# Nanobody mutations against a bacterial anti-sigma factor

The target is a bacterial anti-sigma factor, possibly a single domain of the full protein. The binding site lies along an acidic β-strand and takes in neighbouring strands, a loop and one side of a helix. The binder is a 114-residue nanobody, numbered sequentially along its chain rather than by an antibody scheme. All structures and binding effects here are computed predictions, not experimental measurements.

Target sequence: MVQQNSEEIRLRLPAMHEYGSIARVAAASLAIRLEFSFREVEDLRLAVDEAMIALLGREPAGGHLTARYRLLAGALGFEAVVDFEDGRRAPSEESAERFALLVDGLVDEYEVEAGSNRISLMKTHRTD

Starting nanobody: QVQLVESGGGLVQAEGSLRLSCLVSGDISSRVGMGWYRQAPGKQREFVARIGIFGDTEYADSVRGRFTISKDNSKKTLYLQMGSLQPEDTAVYYCRLIVGDRYWGQGTQVTVSS

Structure prediction before any mutation:
Amino acid sequence: MVQQNSEEIRLRLPAMHEYGSIARVAAASLAIRLEFSFREVEDLRLAVDEAMIALLGREPAGGHLTARYRLLAGALGFEAVVDFEDGRRAPSEESAERFALLVDGLVDEYEVEAGSNRISLMKTHRTD
Amino acid sequence: QVQLVESGGGLVQAEGSLRLSCLVSGDISSRVGMGWYRQAPGKQREFVARIGIFGDTEYADSVRGRFTISKDNSKKTLYLQMGSLQPEDTAVYYCRLIVGDRYWGQGTQVTVSS
């Protein structure tokens, strides 16, 4: 039943750096409810933080970021999509490369493309 | 070091079919989004299809309904099933990992004769 009825939670945030931590806290909370190990939760937190840094940067802009959390069988998926009012595109090439360097190996799957306004990642929970 | 090797290209008649494969090898710890691009002679490289980490697919309008992208994570292989091929589909087809802009295959030629 859990696999057939995977749940989705969405957060809509102002597209501003100071709100990025809310996405991290939500990810950690959901992972804890799915009984991820301490290390799995920490890896996920770091990856979500890096995603928010890559998408939001430090310059304020109008617009919104939508964070989507997918509760999957044995995994938690995260996707962030930003829509800047001024038409700015994120991440930059440099930010996309930085994200990949820092996150590879922390999560099981990820996708990052410069200018796409989107980052996706998935952490698998090991139950042994 | 990551390497992508495309195969399955060739010469085919219009309305024919081909299946492209892309084998991913090397040192990347996570699985990543993957896609197909193509470049016809004298034209810019263009998007064809992608498959995201959640399995959702996206296609260029010019191939929607005719091409199907899929992957087999256990074989580390990306596929592109191309049907109803037309001469305008003639191009070098490249696979790509959607991780910045660093990881591209060498390409495989697809030629569709009228």
């Amino acid at each position: 039943m859990v696999q057939q009825n995977s749940e989705e939670i969405r957060l809509r945030l102002p597209a501003m750096h100071e709100y990025g931590s809310i996405a991290r806290v939500a990810a950690a909370s959901l992972a804890i409810r799915l009984e991820f190990s301490f290390r799995e939760v920490e890896d996920l937190r770091l990856a979500v933080d890096e995603a928010m840094i890559a998408l939001l940067g430090r310059e304020p802009a109008g617009g919104h970021l939508t964070a989507r959390y997918r509760l999957l069988a044995g995994a938690l998926g995260f996707e962030a999509v930003v829509d800047f009012e001024d038409g700015r595109r994120a991440p930059s090439e440099e930010s996309a490369e930085r994200f990949a360097l820092l996150v590879d190996g922390l999560v099981d799957e990820y996708e990052v493309e410069a200018g796409s306004n989107r980052i996706s990642l998935m952490k698998t929970h090991r139950t042994d | 070091q990551v390497q992508l090797v495309e195969s399955g290209g060739g010469l085919v008649q219009a309305e024919g079919s081909l299946r492209l494969s892309c084998l991913v090898s090397g040192d990347i710890s996570s699985r990543v989004g993957m896609g197909w691009y193509r470049q016809a002679p004298g034209k810019q490289r263009e998007f064809v299809a992608r498959i995201g980490i959640f399995g959702d697919t996206e296609y260029a309008d010019s191939v929607r309904g005719r091409f199907t992208i899929s992957k087999d994570n256990s074989k580390k292989t990306l596929y592109l099933q191309m049907g109803s091929l037309q001469p305008e589909d003639t191009a070098v087809y490249y696979c790509r990992l959607i991780v910045g802009d660093r990881y591209w295959g060498q390409g495989t030629q697809v030629t569709v004769s009228s």

At the start, the nanobody's CDR1 meets the target from Asp104 to Tyr110, CDR2 lies against the sheet around target Ser120 and Met122, and CDR3 follows the strand to target Glu113. Each mutant is made from, and compared with, the incumbent, meaning the best design so far. Mutations always refer to the nanobody.

1. Gly33Asp/Arg96Thr is predicted to be severely damaging. In the incumbent, Gly33 of CDR1 makes a backbone hydrogen bond with target Tyr110, and Arg96 of CDR3 forms a salt bridge with target Glu113. The mutant cannot be placed reliably on the target. Adding a negative charge and removing a positive one plausibly suits this acidic strand poorly, though the two effects cannot be separated.

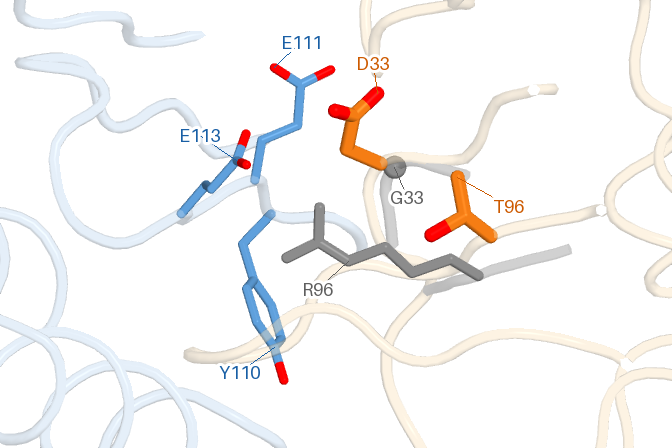
Gly33Asp/Arg96Thr near target Tyr110, Glu111 and Glu113, with old side chains in gray, new ones in orange and target residues in blue. Dashes in these pictures mark polar contacts in a single prediction; the text counts only contacts that most of the models share.

2. Val32Leu/Phe54Ser ranks far worse. Val32 of CDR1 rests against target Tyr110, while the Phe54 ring of CDR2 covers target Arg70, Gly77 and Met122. No dependable binding mode emerges. Serine is probably too small and polar to replace the ring, but the larger leucine may also contribute.

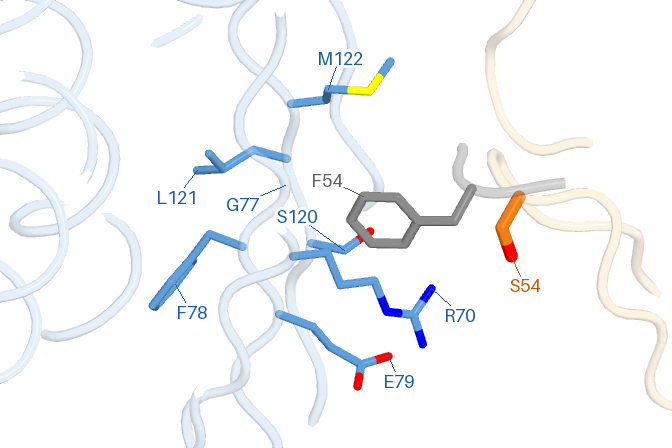
Phe54Ser with target Arg70, Gly77, Met122 and their neighbours.

3. Gly100Met sends computed binding sharply down. Gly100 of CDR3 pairs its backbone with target Val112, and the mutant's position on the target is uncertain. Glycine takes little room and adopts backbone angles that other residues resist, so either property may be needed here.

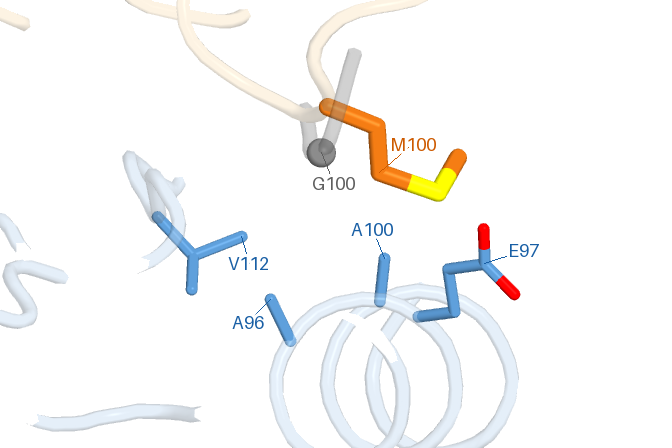
Gly100Met with target Ala96, Glu97, Ala100 and Val112.

4. Ser30Gln/Gly33Arg is predicted to be strongly deleterious. Ser30 of CDR1 hydrogen-bonds to target Asp104 and the backbone of Gly105 and Val107, while Gly33 pairs with target Tyr110. The mutant yields no trustworthy complex. Both replacements are much longer and may crowd a close backbone approach, even though arginine's charge complements the strand.

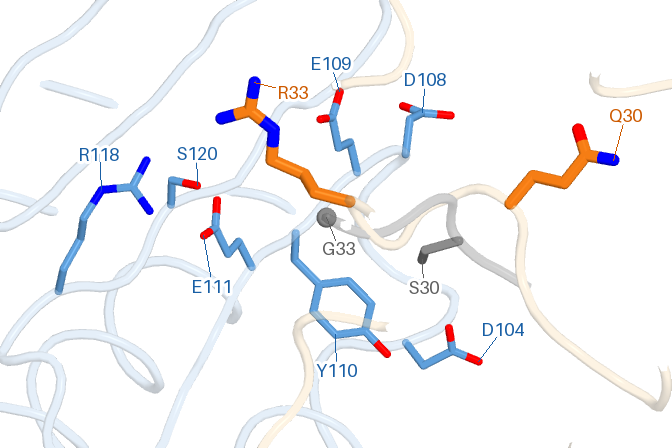
Ser30Gln/Gly33Arg with target Asp104 and the strand from Asp108 to Glu111.

5. Ser29Asn/Ile98His is predicted to be neutral. Asn29 in CDR1 keeps the backbone bond to target Asp104 and adds a side-chain bond to it. His98 in CDR3 retains isoleucine's contacts with target Glu111, Val112 and Glu113, and gains a hydrogen bond to Glu111. These additions bring no net benefit, perhaps because polar groups must give up water to make them, and the starting design stays.

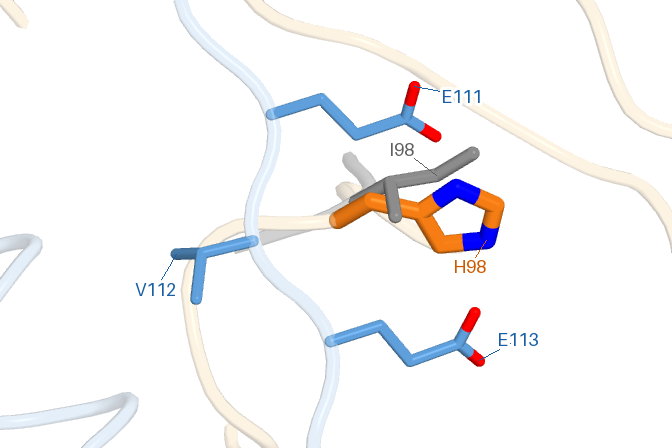
Ile98His with target Glu111, Val112 and Glu113.

6. With Ile53Leu, predicted binding is weaker. Leucine keeps this CDR2 position's contacts with target Glu109, Tyr110, Ser120 and Leu121 and adds Glu111, but the nanobody shifts. Its Ser29 and Ser30 lose backbone bonds to target Asp104, and new contacts, including one from Ser29 to target Glu109, apparently fail to compensate. Leucine branches farther from the backbone than isoleucine, which may alter how the loop seats.

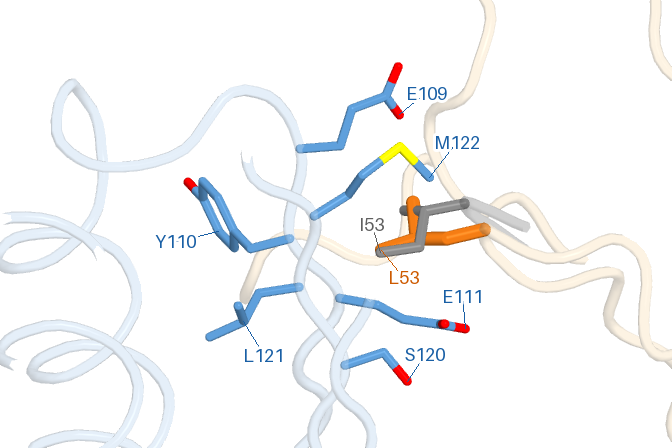
Ile53Leu with target Glu109 to Glu111 and Ser120 to Met122.

7. Ile53Val/Ile98Asn ranks better and becomes the incumbent. Val53 keeps isoleucine's contacts and extends them to target Glu111 and Met122, suggesting that a smaller β-branched residue fits the sheet well. Asn98 adds a hydrogen bond to target Glu111 while preserving the backbone pairing with Val112. In CDR3, Val99 also gains contact with target Val112, and Arg102 a salt bridge with target Glu97. Neither mutation can be credited alone.

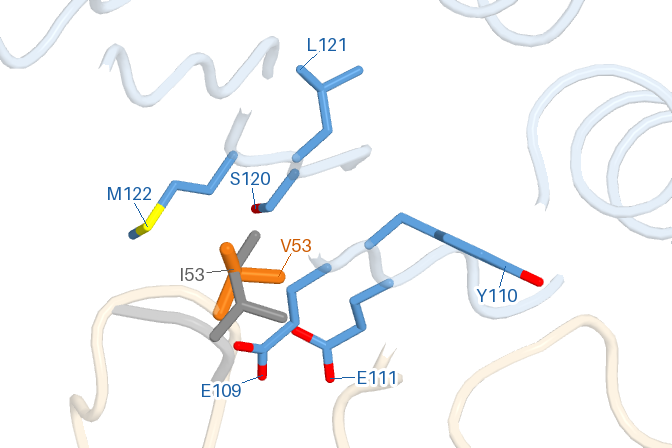
Ile53Val with target Glu109 to Glu111 and Ser120 to Met122.

8. For Phe54Trp/Gly100Phe, computed binding drops steeply. Trp54 reaches target Arg68 and Glu79 but leaves Met122. Phe100 leans against target Glu97 and Ala100 in the helix, giving up glycine's backbone bond to target Val112. The nanobody's Asn98 also loses its bond to Val112, which pairs with Val99 instead. Bulk at position 100 may push CDR3 out of register, although tryptophan could share the blame.

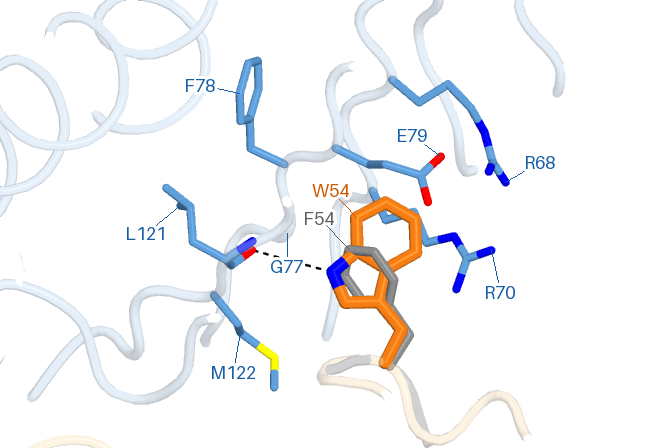
Phe54Trp with target Arg68, Arg70, Gly77, Glu79 and Met122.

9. Arg102Ile is predicted to be highly damaging. Arg102 lies against target Glu97 and forms a salt bridge with it, which isoleucine cannot do. The modelled arrangement of the mutant is unreliable, so its contacts cannot be compared. The likely lesson is that this end of CDR3 benefits from a long, positive side chain facing the acidic helix.

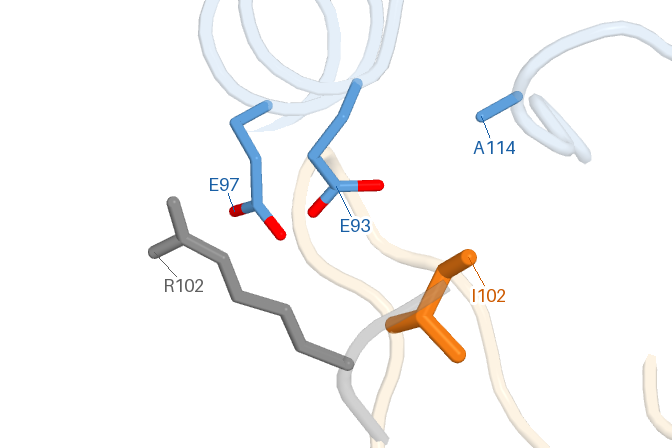
Arg102Ile laid onto the earlier design's pose, with target Glu93, Glu97 and Ala114.

10. Ser30Gly/Asn98Leu ranks much worse. Gly30 retains only the backbone bond to target Asp104, losing serine's side-chain bonds to Asp104, Gly105 and Val107 and its contact with Tyr110. Leu98 stays against the strand but cannot hydrogen-bond to target Glu111. The starting isoleucine lacked that bond too, so the missing hydroxyl is the likelier cause, though it is not tested alone.

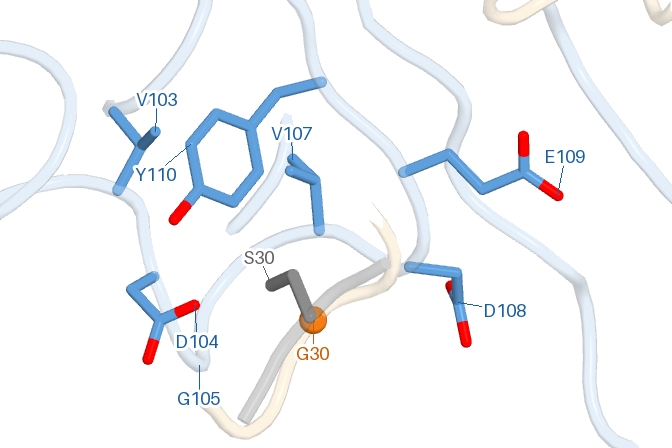
Ser30Gly with target Val103 to Gly105 and Val107 to Tyr110.

11. Arg31Gly/Arg50Trp lowers computed binding. Gly31 in CDR1 keeps the backbone pairing with target Asp108 and Tyr110 but loses the salt bridge to Glu109. Trp50 in CDR2 touches target Glu111 without replacing arginine's salt bridge to it, and the nanobody's Asn98 loses its bonds to target Glu111 and Val112. A new salt bridge from nanobody Asp56 to target Arg70 seems insufficient to offset these losses.

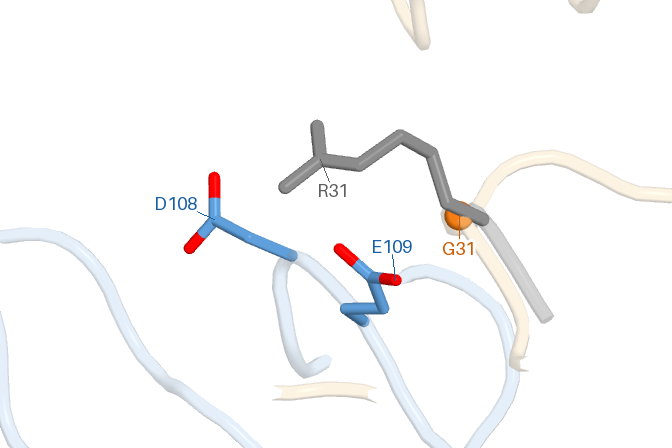
Arg31Gly with target Asp108 and Glu109.

12. With Arg31Ile/Gly33Lys, predicted binding is far weaker. Both original residues pair with the target's backbone at Tyr110, and Arg31 also bridges to target Glu109. The model settles on no credible placement. Aspartate, arginine and lysine at position 33 all accompany large losses, which points to size rather than charge, although each comes with a second mutation.

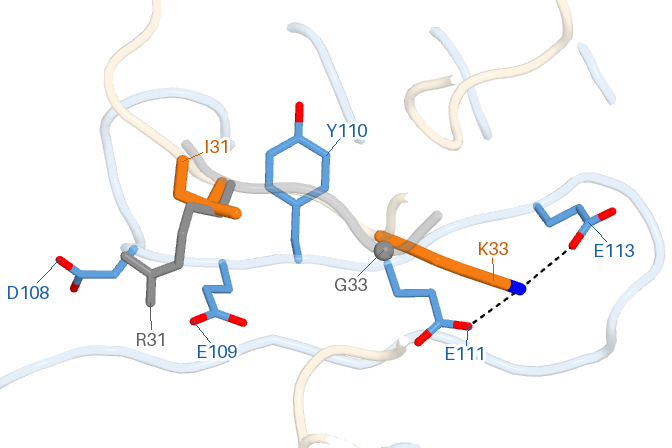
Arg31Ile/Gly33Lys with target Asp108 to Glu111 and Glu113.

13. Arg31Gln/Val99Leu is predicted to be very deleterious. Gln31 preserves the backbone pairing and still touches target Glu109, without a salt bridge. Leu99 gives up valine's side-chain contacts with target Tyr110 and Val112 and bonds to the Val112 backbone, while the nanobody's Gly100 loses that bond. The disturbed CDR3 pairing may matter most, but the pair is not separated.

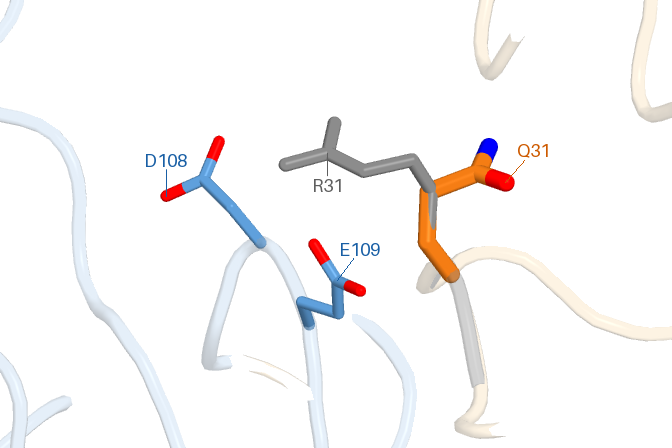
Arg31Gln with target Asp108 and Glu109.

14. Ser29Pro/Ser30Asp ranks far below the incumbent. Both serines hydrogen-bond through their backbones to target Asp104, and the mutant has no well-defined position on the target. Proline lacks a backbone NH, and aspartate would bring negative charge to a carboxylate and nearby carbonyls. Either could unseat CDR1.

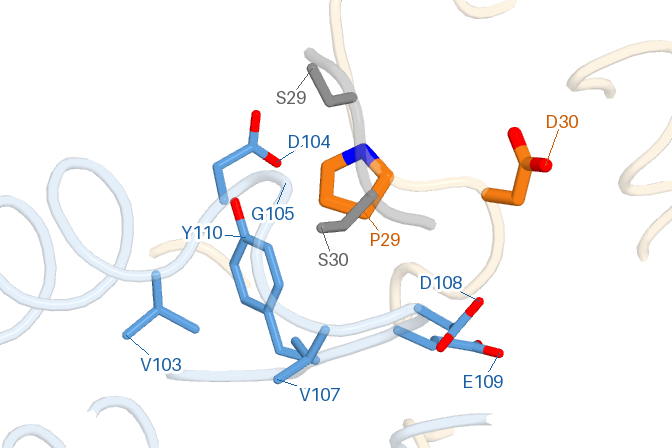
Ser29Pro/Ser30Asp laid onto the earlier design's pose, with target Asp104, Gly105, Val107 and Tyr110.

15. Ile28Leu/Gly55Met is predicted to be advantageous and is carried forward. Residue 28 in CDR1 only grazes target Asp104 and Tyr110 before and after, and residue 55 in CDR2 has no lasting contact in either form. Their own contacts do not explain the gain. The effect may be indirect, since nanobody Ser29 now rests against target Asp104, Phe54 reaches target Leu72, and Asp56 bridges to target Arg70.

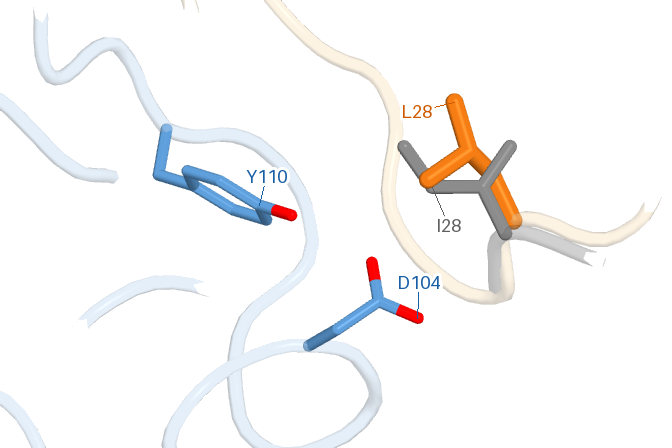
Ile28Leu with target Asp104 and Tyr110.

16. Arg50Leu makes predicted binding much weaker. Arg50 forms a salt bridge with target Glu111 despite lying near the like-charged target Arg118, whereas leucine hardly reaches either. The nanobody's Asn98 also loses contact with target Glu113. This single mutation suggests that the attraction to Glu111 outweighs the repulsion, consistent with the earlier tryptophan mutant.

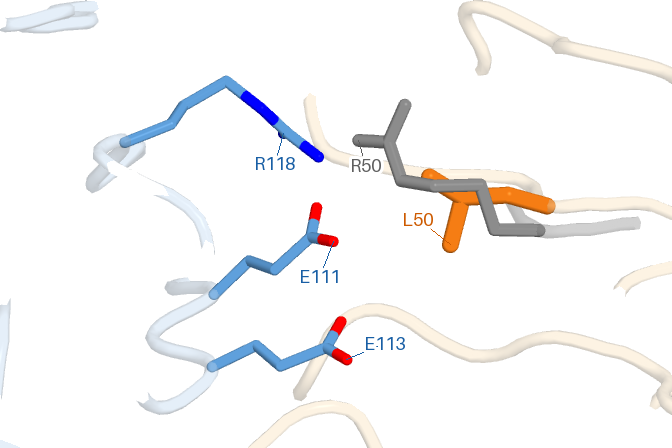
Arg50Leu with target Glu111, Glu113 and Arg118.

17. Arg31Tyr is predicted to be beneficial and replaces the incumbent. Tyr31 keeps the backbone pairing with target Asp108 and Tyr110 but gives up the salt bridge to Glu109, and the nanobody's Lys71 loses its bridge to Glu109 too. Meanwhile, nanobody Phe54 gains contact with target Ala75 and a backbone hydrogen bond to Glu109, and Val99 reaches target Ala100. The benefit may come from better seating of the other loops. It also suggests that lost charge at position 31 does not by itself explain the earlier declines.

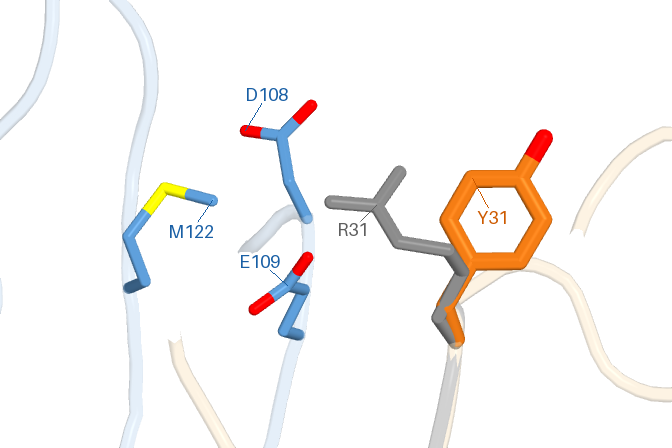
Arg31Tyr with target Asp108, Glu109 and Met122.

The best design overall carries Ile28Leu/Arg31Tyr/Ile53Val/Gly55Met/Ile98Asn. It ranks far better than the starting nanobody, and its interface is predicted with confidence.

Final nanobody: QVQLVESGGGLVQAEGSLRLSCLVSGDLSSYVGMGWYRQAPGKQREFVARIGVFMDTEYADSVRGRFTISKDNSKKTLYLQMGSLQPEDTAVYYCRLNVGDRYWGQGTQVTVSS

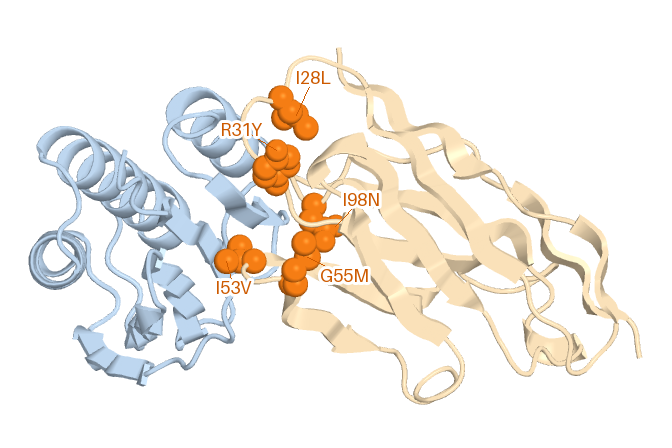
The whole final complex, with the target in pale blue, the nanobody in pale orange and side chains that differ from the start as orange spheres.

Against this target, the predictions favor a binder that pairs its backbone with the acidic strand: nanobody positions 31 and 33 with target Asp108 and Tyr110, and positions 98 and 100 with target Val112. Glycine is favored at 33 and 100, serine at 30 for the target's Asp104 loop, and tyrosine over arginine at 31. Position 98 accommodates a polar residue that bonds to target Glu111.

Beside the strand, the predictions favor compact hydrophobic residues, with valine at 32, 53 and 99 and phenylalanine at 54. Arginine is favored at 50 and 102, opposite target Glu111 and Glu97, and less certainly at 96, opposite target Glu113. The clearest things to avoid are a bulky side chain at 100, leucine at 53, and hydrophobic replacements for Arg50 or Arg102. Paired mutations also argue against enlarging Gly33, replacing Ser30 or putting proline at 29.